The target is a MOSC domain-containing protein from Sulfurovum.

Target sequence: MKKVGKVCALFTLDKEIKAPYRQTLLTLDCQGIHDDKHYGSMMERTVLISSTESYTLIKEKIGILIPYGYLGKNLLIDFNPCNLPLGTQLKIGDTLLEIMQNCTLYNHLSTLNKRIPKLLKDDRGIFAKVVQLGHIHQEDTIFLLDTAS

Starting minibinder sequence: MAELIEFIQRKSKKGNYILGFIYKRDDGSFKAVIYNTDKEGKDFERLATIKSDDLDELERLVLERLDEYAEKF

Predicted complex (target, then binder):
């Protein structure tokens, strides 16, 4: 089990309001994140992970600051997860998450700035499913599990 | 339901960011929220909420407040 990063911020997303809610803790079960709009949806798409690298890229290339959470993901981490293979398992807090596919089609970002959707082509975030339920806290360490368990 | 229709920002005198978000609400009214955030977008605090039935008025009030906060923070 190898340390690969940390949780920088946590958010739940509202079905009605397009603003994220900052949280210090998320509660996860097999249906996803409690109080989140994706809870009880497709298991492979219930947890959304983004990287601080996406926010940095926007600031460096466009010159604007997007507040954390406004790229529309639940779990903000300090490394880019989009190159992790399908089925990669991450231990985060009490939970075990399994990496699914990259996020696609995120047109809400054009309201923030029209250049963002294209700029983040390889940095749009990634879906995960919950393998082991539990809690994730802000600043939790992220461990990559070995495939030869 | 509220739909984000405008996002505006100013860099403050001290290097923070003052962010304005304008939403259209289901009842046809508008709401703006203004934040101060650190230089990295990690932490932010709400400075104001402004409601109006007139989008042009709200945009003017938001721009005025952003400019004022940018000089303050």
């Amino acid at each position: 089990m190898k340390k690969v990063g940390k949780v920088c911020a946590l958010f739940t997303l509202d079905k009605e309001i397009k603003a994220p809610y900052r949280q210090t803790l998320l509660t996860l079960d097999c249906q996803g994140i409690h109080d989140d709009k994706h809870y009880g949806s497709m298991m492979e798409r219930t947890v959304l992970i983004s990287s601080t690298e996406s926010y940095t890229l926007i600031k460096e290339k466009i010159g604007i600051l997007i507040p954390y959470g406004y790229l529309g993901k639940n779990l903000l981490i300090d490394f880019n997860p989009c190159n992790l293979p399908l089925g990669t398992q991450l231990k985060i807090g009490d939970t075990l998450l399994e990496i699914m596919q990259n996020c696609t089609l995120y047109n809400h970002l054009s309201t923030l700035n029209k250049r963002i959707p294209k700029l983040l082509k390889d940095d749009r975030g990634i879906f995960a499913k919950v393998v082991q339920l539990g809690h994730i806290h802000q600043e939790d360490t992220i461990f990559l599990l070995d495939t030869a368990s | 339901m509220a739909e984000l229709i405008e996002f505006i920002q100013r860099k403050s005198k001290k290097g923070n960011y003052i962010l304005g978000f304008i939403y259209k609400r289901d009842d046809g009214s508008f709401k703006a929220v203004i934040y101060n955030t650190d230089k990295e977008g990690k932490d932010f605090e709400r400075l104001a909420t402004i409601k109006s039935d007139d989008l042009d008025e709200l945009e003017r009030l938001v721009l005025e407040r952003l400019d004022e906060y940018a000089e303050k923070f």

All structures and binding outcomes described here are computational predictions, and none has been measured.

If F7W+F21Y is introduced into the starting design, which serves as the first template, binding is predicted to be impaired. In the template, binder Phe7 packs against target Ile66 and Leu112, and binder Phe21 against target Pro67 and Tyr70. Larger rings might crowd these surfaces, but the candidate has no reliable pose with which to check this.

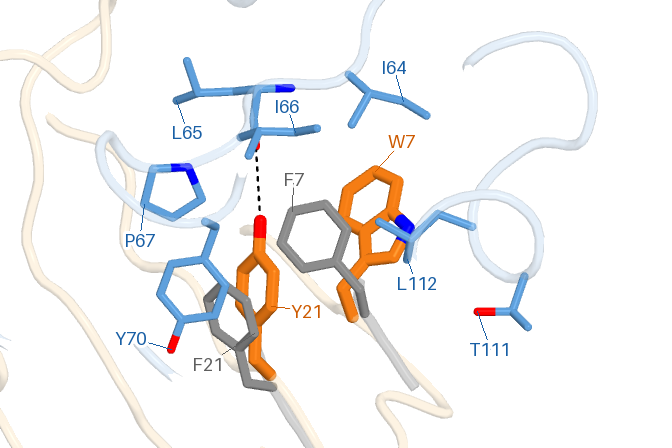
F7W+F21Y near target Ile66, Pro67, Tyr70 and Leu112, with old side chains in gray, new ones in orange and target residues in blue. Here and below, any dashes link polar atoms that lie close in one sampled model; only those that persist from model to model count as bonds in the text.

Y23L+K42E is a predicted loss for binding. Binder Tyr23 only grazes target Ala19 and Tyr70, while binder Lys42 lies against target Tyr68 and hydrogen-bonds through its backbone to target Arg22. The candidate cannot be placed with confidence, so the effects of removing the ring and reversing the charge remain unresolved.

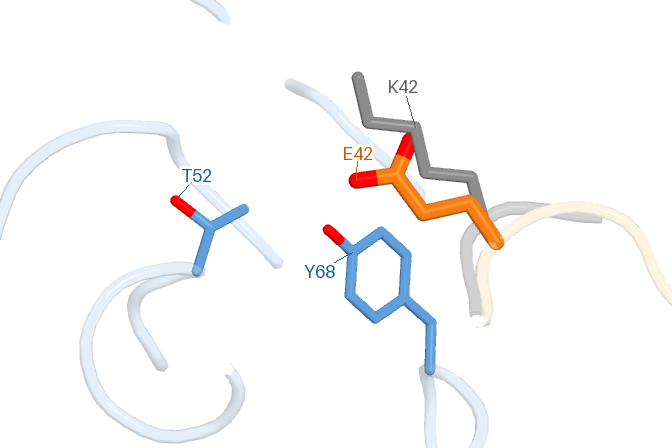
K42E near target Thr52 and Tyr68, with the candidate laid onto the template's pose.

After L4I+F7W+K42M, the binder is expected to hold the target more loosely than the template does. Binder Leu4, which rests on target Thr111, changes its branching, and the side chains at 7 and 42 change too. Tryptophan at 7 again accompanies an uncertain pose, although it has not been tested alone.

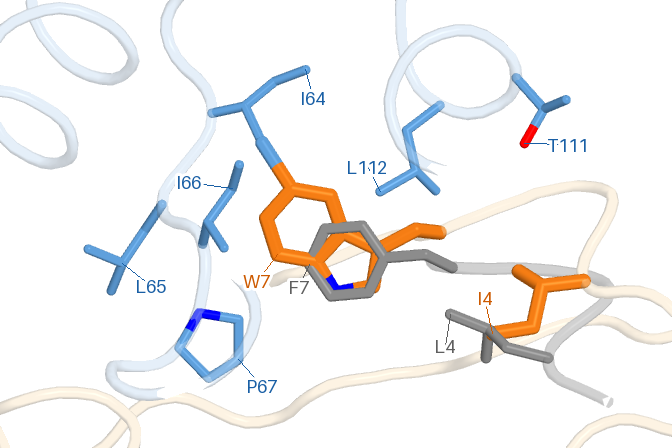
L4I and F7W near target Ile66, Thr111 and Leu112.

With M1S+Y17N, the computed verdict is impairment. Binder Met1 packs on target Glu16, and binder Tyr17 covers target Lys59 and Leu65. Short polar replacements plausibly offer too little packing surface, though no dependable pose is available to show it.

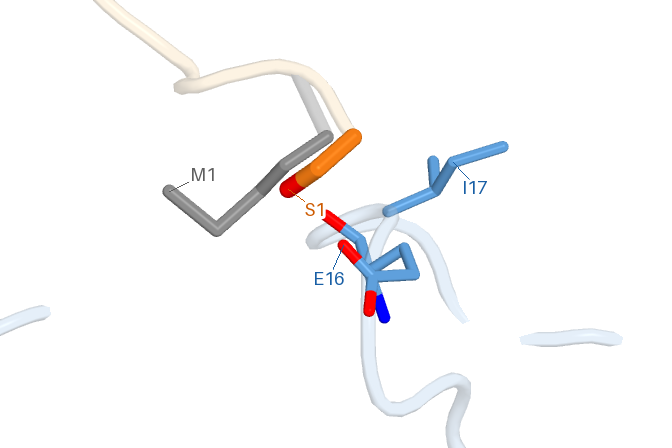
M1S near target Glu16 and Ile17, with the candidate laid onto the template's pose.

L4M+Y17E is modelled as a loss for binding, again with the pose in doubt. Glutamate at binder position 17 could in principle pair with target Lys59, but it would be a poor substitute for a ring against target Leu65. The methionine facing target Thr111 may equally contribute.

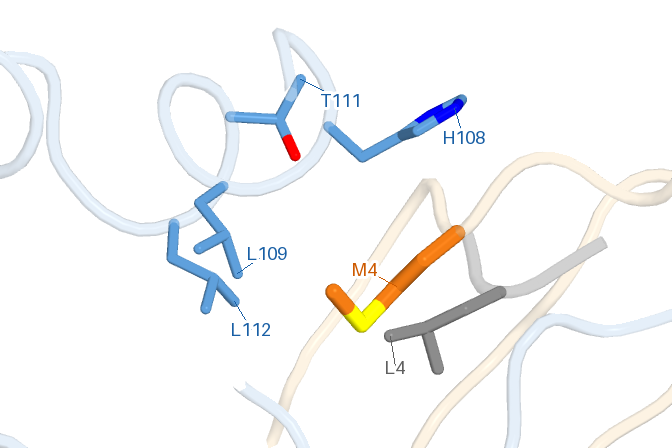
L4M near target His108, Leu109, Thr111 and Leu112.

After F21V, the predicted hold on the target is looser than the template's. Valine is probably too short to replace the binder's phenylalanine against target Pro67 and Tyr70, although the candidate's placement is too uncertain to confirm this.

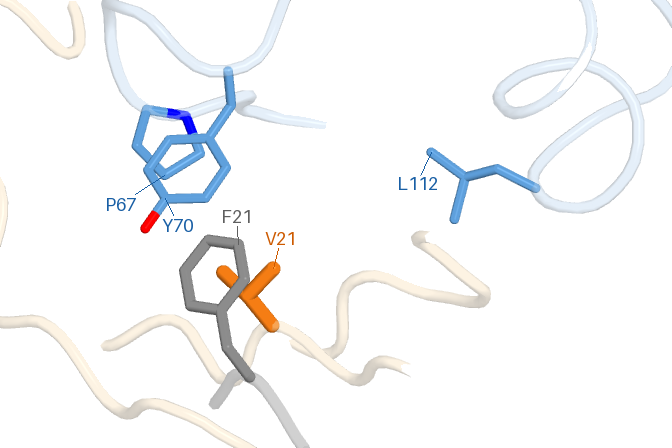
F21V near target Pro67, Tyr70 and Leu112.

If F44Y is introduced, the prediction is a large improvement in binding. Binder Phe44, on the fourth strand, packs only on target Pro67. Tyrosine keeps that contact, also packs on target Tyr68 and Tyr70, and hydrogen-bonds to the backbone of Tyr68. Nearby, binder Tyr35 gains a hydrogen bond to target Tyr70. The added hydroxyl appears to anchor the ring against this target loop, whose backbone offers it a polar partner. This candidate becomes the template.

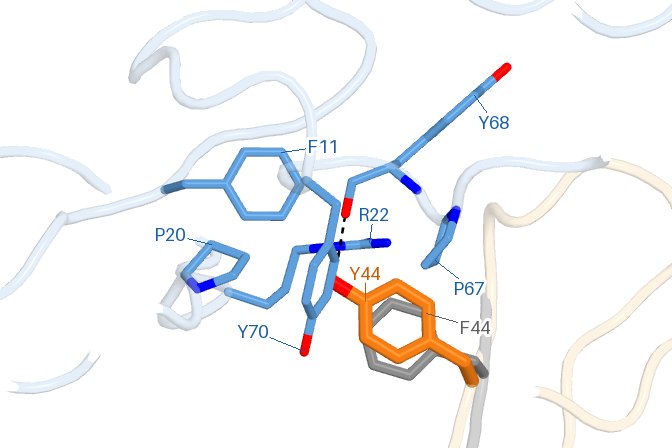
F44Y near target Arg22, Pro67, Tyr68 and Tyr70.

K39P+D43N is a predicted gain for binding. Binder Pro39 preserves the backbone hydrogen bond that Lys39 makes to target Lys59. Binder Asp43, salt-bridged to target Arg22 in the starting design, hardly reaches it in the current template, and Asn43 is no different. The contacts therefore do not explain the gain, though proline may stiffen the binder's loop. Both substitutions are carried forward.

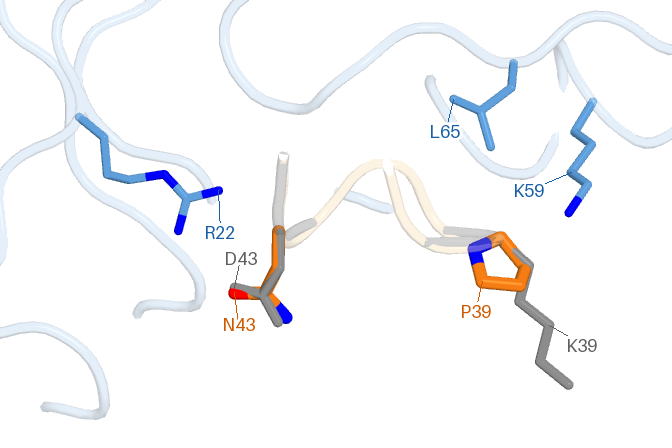
K39P+D43N near target Arg22, Lys59 and Leu65.

After K14G+K42A, the binder is predicted to hold the target more tightly than the template does. Binder position 14 has no stable contact before or after. Binder Ala42 retains both the backbone hydrogen bond to target Arg22 and the packing on target Tyr68, so the long lysine seems dispensable. Binder Met1 also regains its packing on target Glu16. Removing positive charge near Arg22 may help, but neither substitution can be credited alone. Both enter the template.

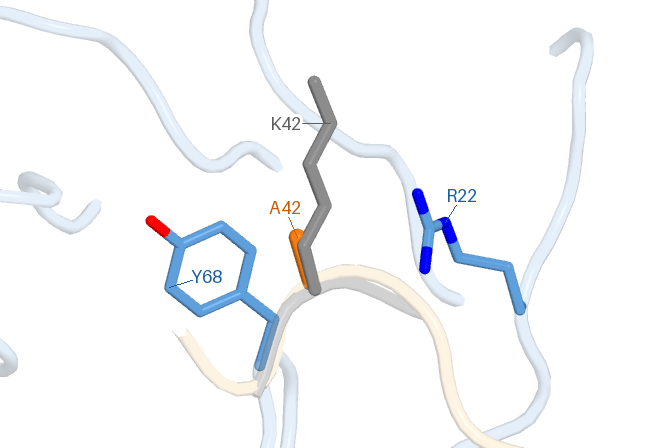
K42A near target Arg22 and Tyr68.

If F7M is introduced, predicted binding is severely impaired. Binder Met7 packs on target Ile66 and Leu112 just as Phe7 does, so the identity of the partners does not explain the result. A flat, rigid ring presumably fits this nonpolar surface better than a flexible chain.

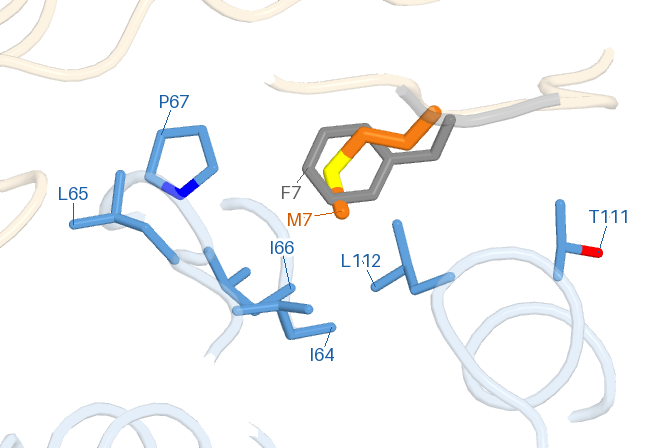
F7M near target Ile66, Pro67 and Leu112.

F21V, now made in the current template, is a large predicted loss. Binder Val21 keeps target Tyr70 but no longer reaches target Pro67. Binder Phe7 picks up Pro67 and binder Tyr23 hydrogen-bonds to Tyr70, yet binder Leu4 leaves target Thr111 and Leu112, and binder Gln9 stops packing on target Ile64. Shrinking this side chain seems to unseat the neighboring first strand.

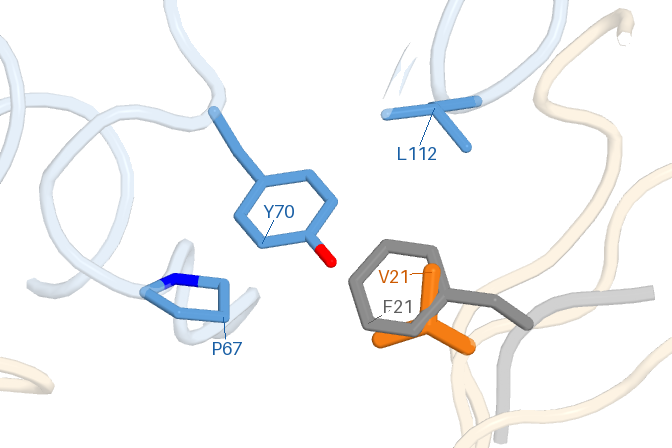
F21V in the current template, near target Pro67, Tyr70 and Leu112.

After E3K+F21L+T37S, the modelled hold is about as tight as the template's. Binder position 3 gives up a marginal contact with target Lys18, and position 37 remains at the fringe of target Leu65. Binder Leu21, like valine, keeps target Tyr70 and loses Pro67, which binder Phe7 again takes up. Here, however, the first strand keeps its packing, and binder Ala2 gains target Ile17. Leucine may be just large enough, unless the accompanying substitutions mask a cost. The template is unchanged.

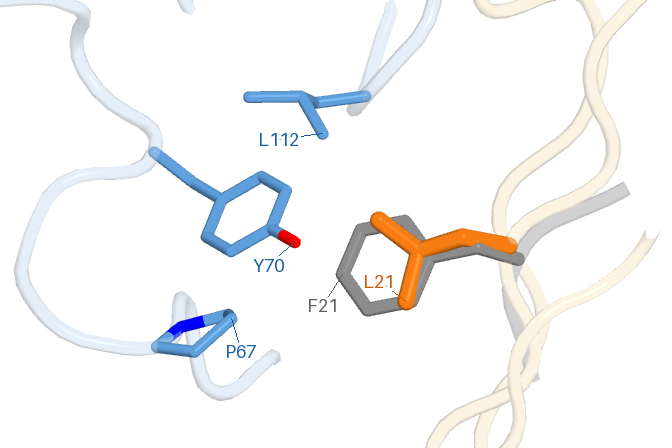
F21L near target Pro67, Tyr70 and Leu112.

With A42H, the computed verdict is a large impairment. Binder His42 keeps alanine's backbone bond to target Arg22 and its packing on target Tyr68, and even adds a hydrogen bond to Tyr68. Elsewhere, binder Leu19 loses target Leu65. Accommodating the ring may shift the binder at a cost that the new bond does not repay.

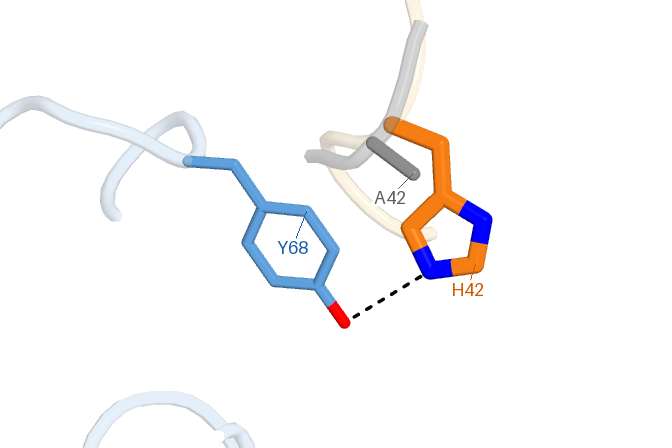
A42H beside target Tyr68.

P39D+E40Y+Y44A is predicted to be a heavy loss for binding. Binder Asp39 maintains the backbone bond to target Lys59, and Tyr40, like Glu40, only skims the target. Binder Ala44, however, loses all of tyrosine's packing on target Pro67, Tyr68 and Tyr70, along with its hydrogen bond. Binder Leu19 also leaves target Leu65. Given the effect of F44Y alone, removal of this ring is the likeliest cause, though it is not isolated here.

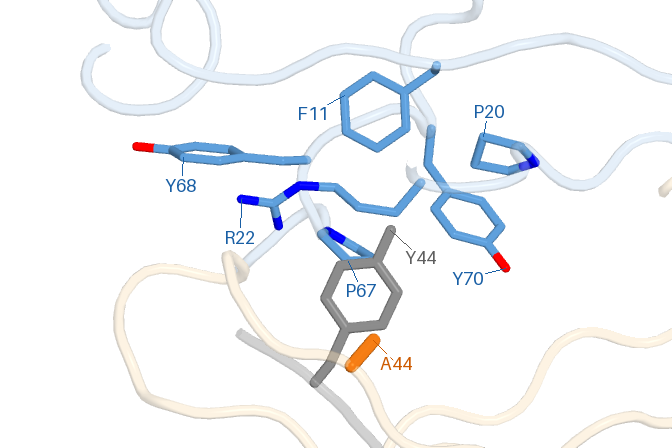
Y44A near target Pro67, Tyr68 and Tyr70.

After E40D+G41S, the binder is expected to hold the target far more loosely than the template does, and no trustworthy pose emerges. Binder Glu40 only brushes target Leu65, Ile66 and Tyr68, whereas binder Gly41 forms a backbone-to-backbone hydrogen bond with target Tyr68. That bond may need a loop conformation accessible mainly to glycine, although a contribution from Asp40 cannot be excluded.

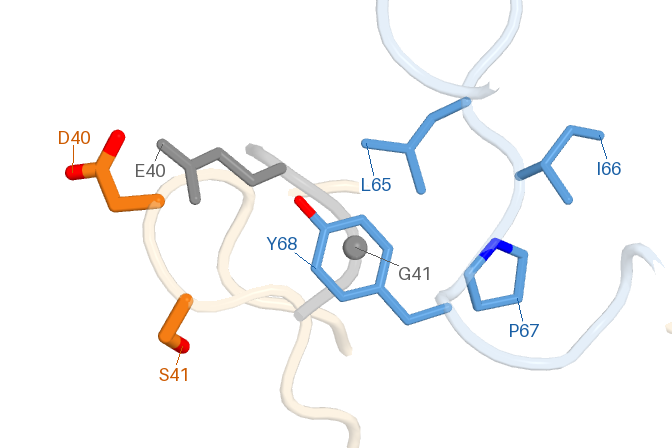
E40D+G41S near target Leu65, Ile66, Pro67 and Tyr68, with the candidate laid onto the template's pose.

If M1K+L19V+T37V is introduced, binding is predicted to improve. Binder Lys1 packs on target Glu16 as methionine does, now with a complementary charge. Binder Val19 gives up leucine's packing on target Leu65 and Pro67, keeping only a slight touch of the latter. Binder Val37 takes over both partners, where threonine scarcely reaches Leu65, and replacing a hydroxyl with a methyl plausibly suits this nonpolar patch. Binder Phe7 gains target Pro67, while binder Leu4 loses target Leu112. The gain belongs to the combination, which becomes the template.

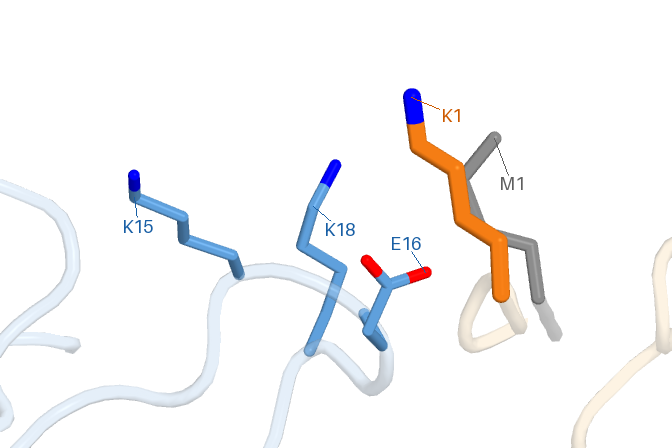
M1K near target Lys15, Glu16 and Lys18.

E6Q+F21Q is a predicted loss for binding. Binder position 6 stays at the margin of target Thr111. Binder Gln21 packs on and hydrogen-bonds to target Tyr70, but it lacks phenylalanine's contact with target Pro67, and binder Tyr35 loses its own bond to Tyr70. The amide seems merely to exchange one hydrogen bond for another while giving up nonpolar surface. The template is retained.

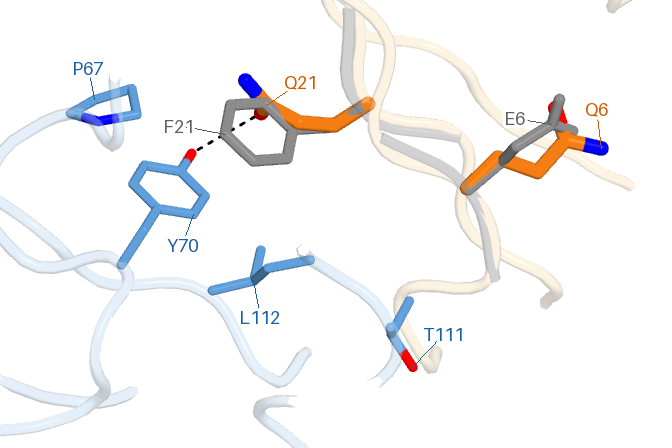
E6Q+F21Q near target Pro67, Tyr70, Thr111 and Leu112.

The best design overall carries M1K+K14G+L19V+T37V+K39P+K42A+D43N+F44Y. It is predicted to bind far better than the starting design, and its interface is modelled with confidence.

Final minibinder sequence: KAELIEFIQRKSKGGNYIVGFIYKRDDGSFKAVIYNVDPEGANYERLATIKSDDLDELERLVLERLDEYAEKF

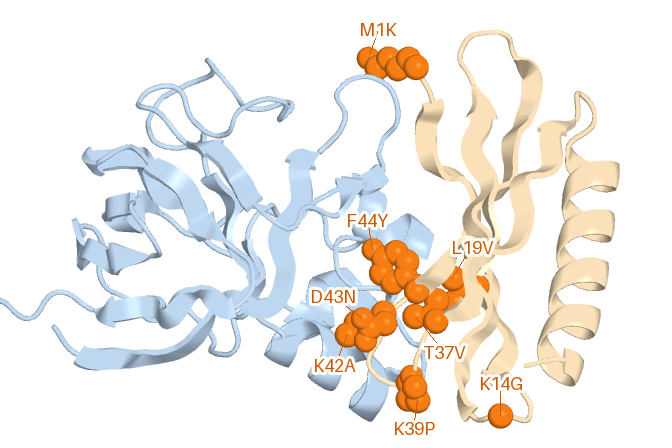
The final complex, with the target in pale blue, the binder in pale orange and the side chains that differ from the start as orange spheres.

The predictions favor a binder that covers the target loop from Ile64 to Tyr70 with nonpolar side chains and hydrogen-bonds to its backbone. The clearest preferences are tyrosine at binder position 44, against target Pro67, Tyr68 and Tyr70, and phenylalanine at 7, against target Ile66, Pro67 and Leu112. Binder position 21 calls for a sizeable hydrophobic residue facing target Tyr70, with phenylalanine retained and leucine apparently tolerated. Binder Val37 on target Leu65 and Pro67, and binder Tyr17 on target Lys59 and Leu65, extend the packing, though they are supported only by combined substitutions.

Around this core, the models favor keeping the binder loop that presents its backbone to target Lys59, Tyr68 and Arg22, with Pro39, Gly41 and a small Ala42. The best design also uses binder Gln9 to bond to the backbone of target Leu65, binder Tyr35 to bond to target Tyr70, binder Leu4 to pack on target Thr111, and binder Lys1 and Ala2 to engage target Glu16.

The predictions argue against methionine at binder position 7, valine at 21 and histidine at 42. Less directly, they disfavor tryptophan at 7, glutamine at 21, short polar residues at 17, and loss of Gly41 or Tyr44. An added hydrogen bond appears useful against this target when the surrounding packing is preserved, and a poor exchange when that packing is lost.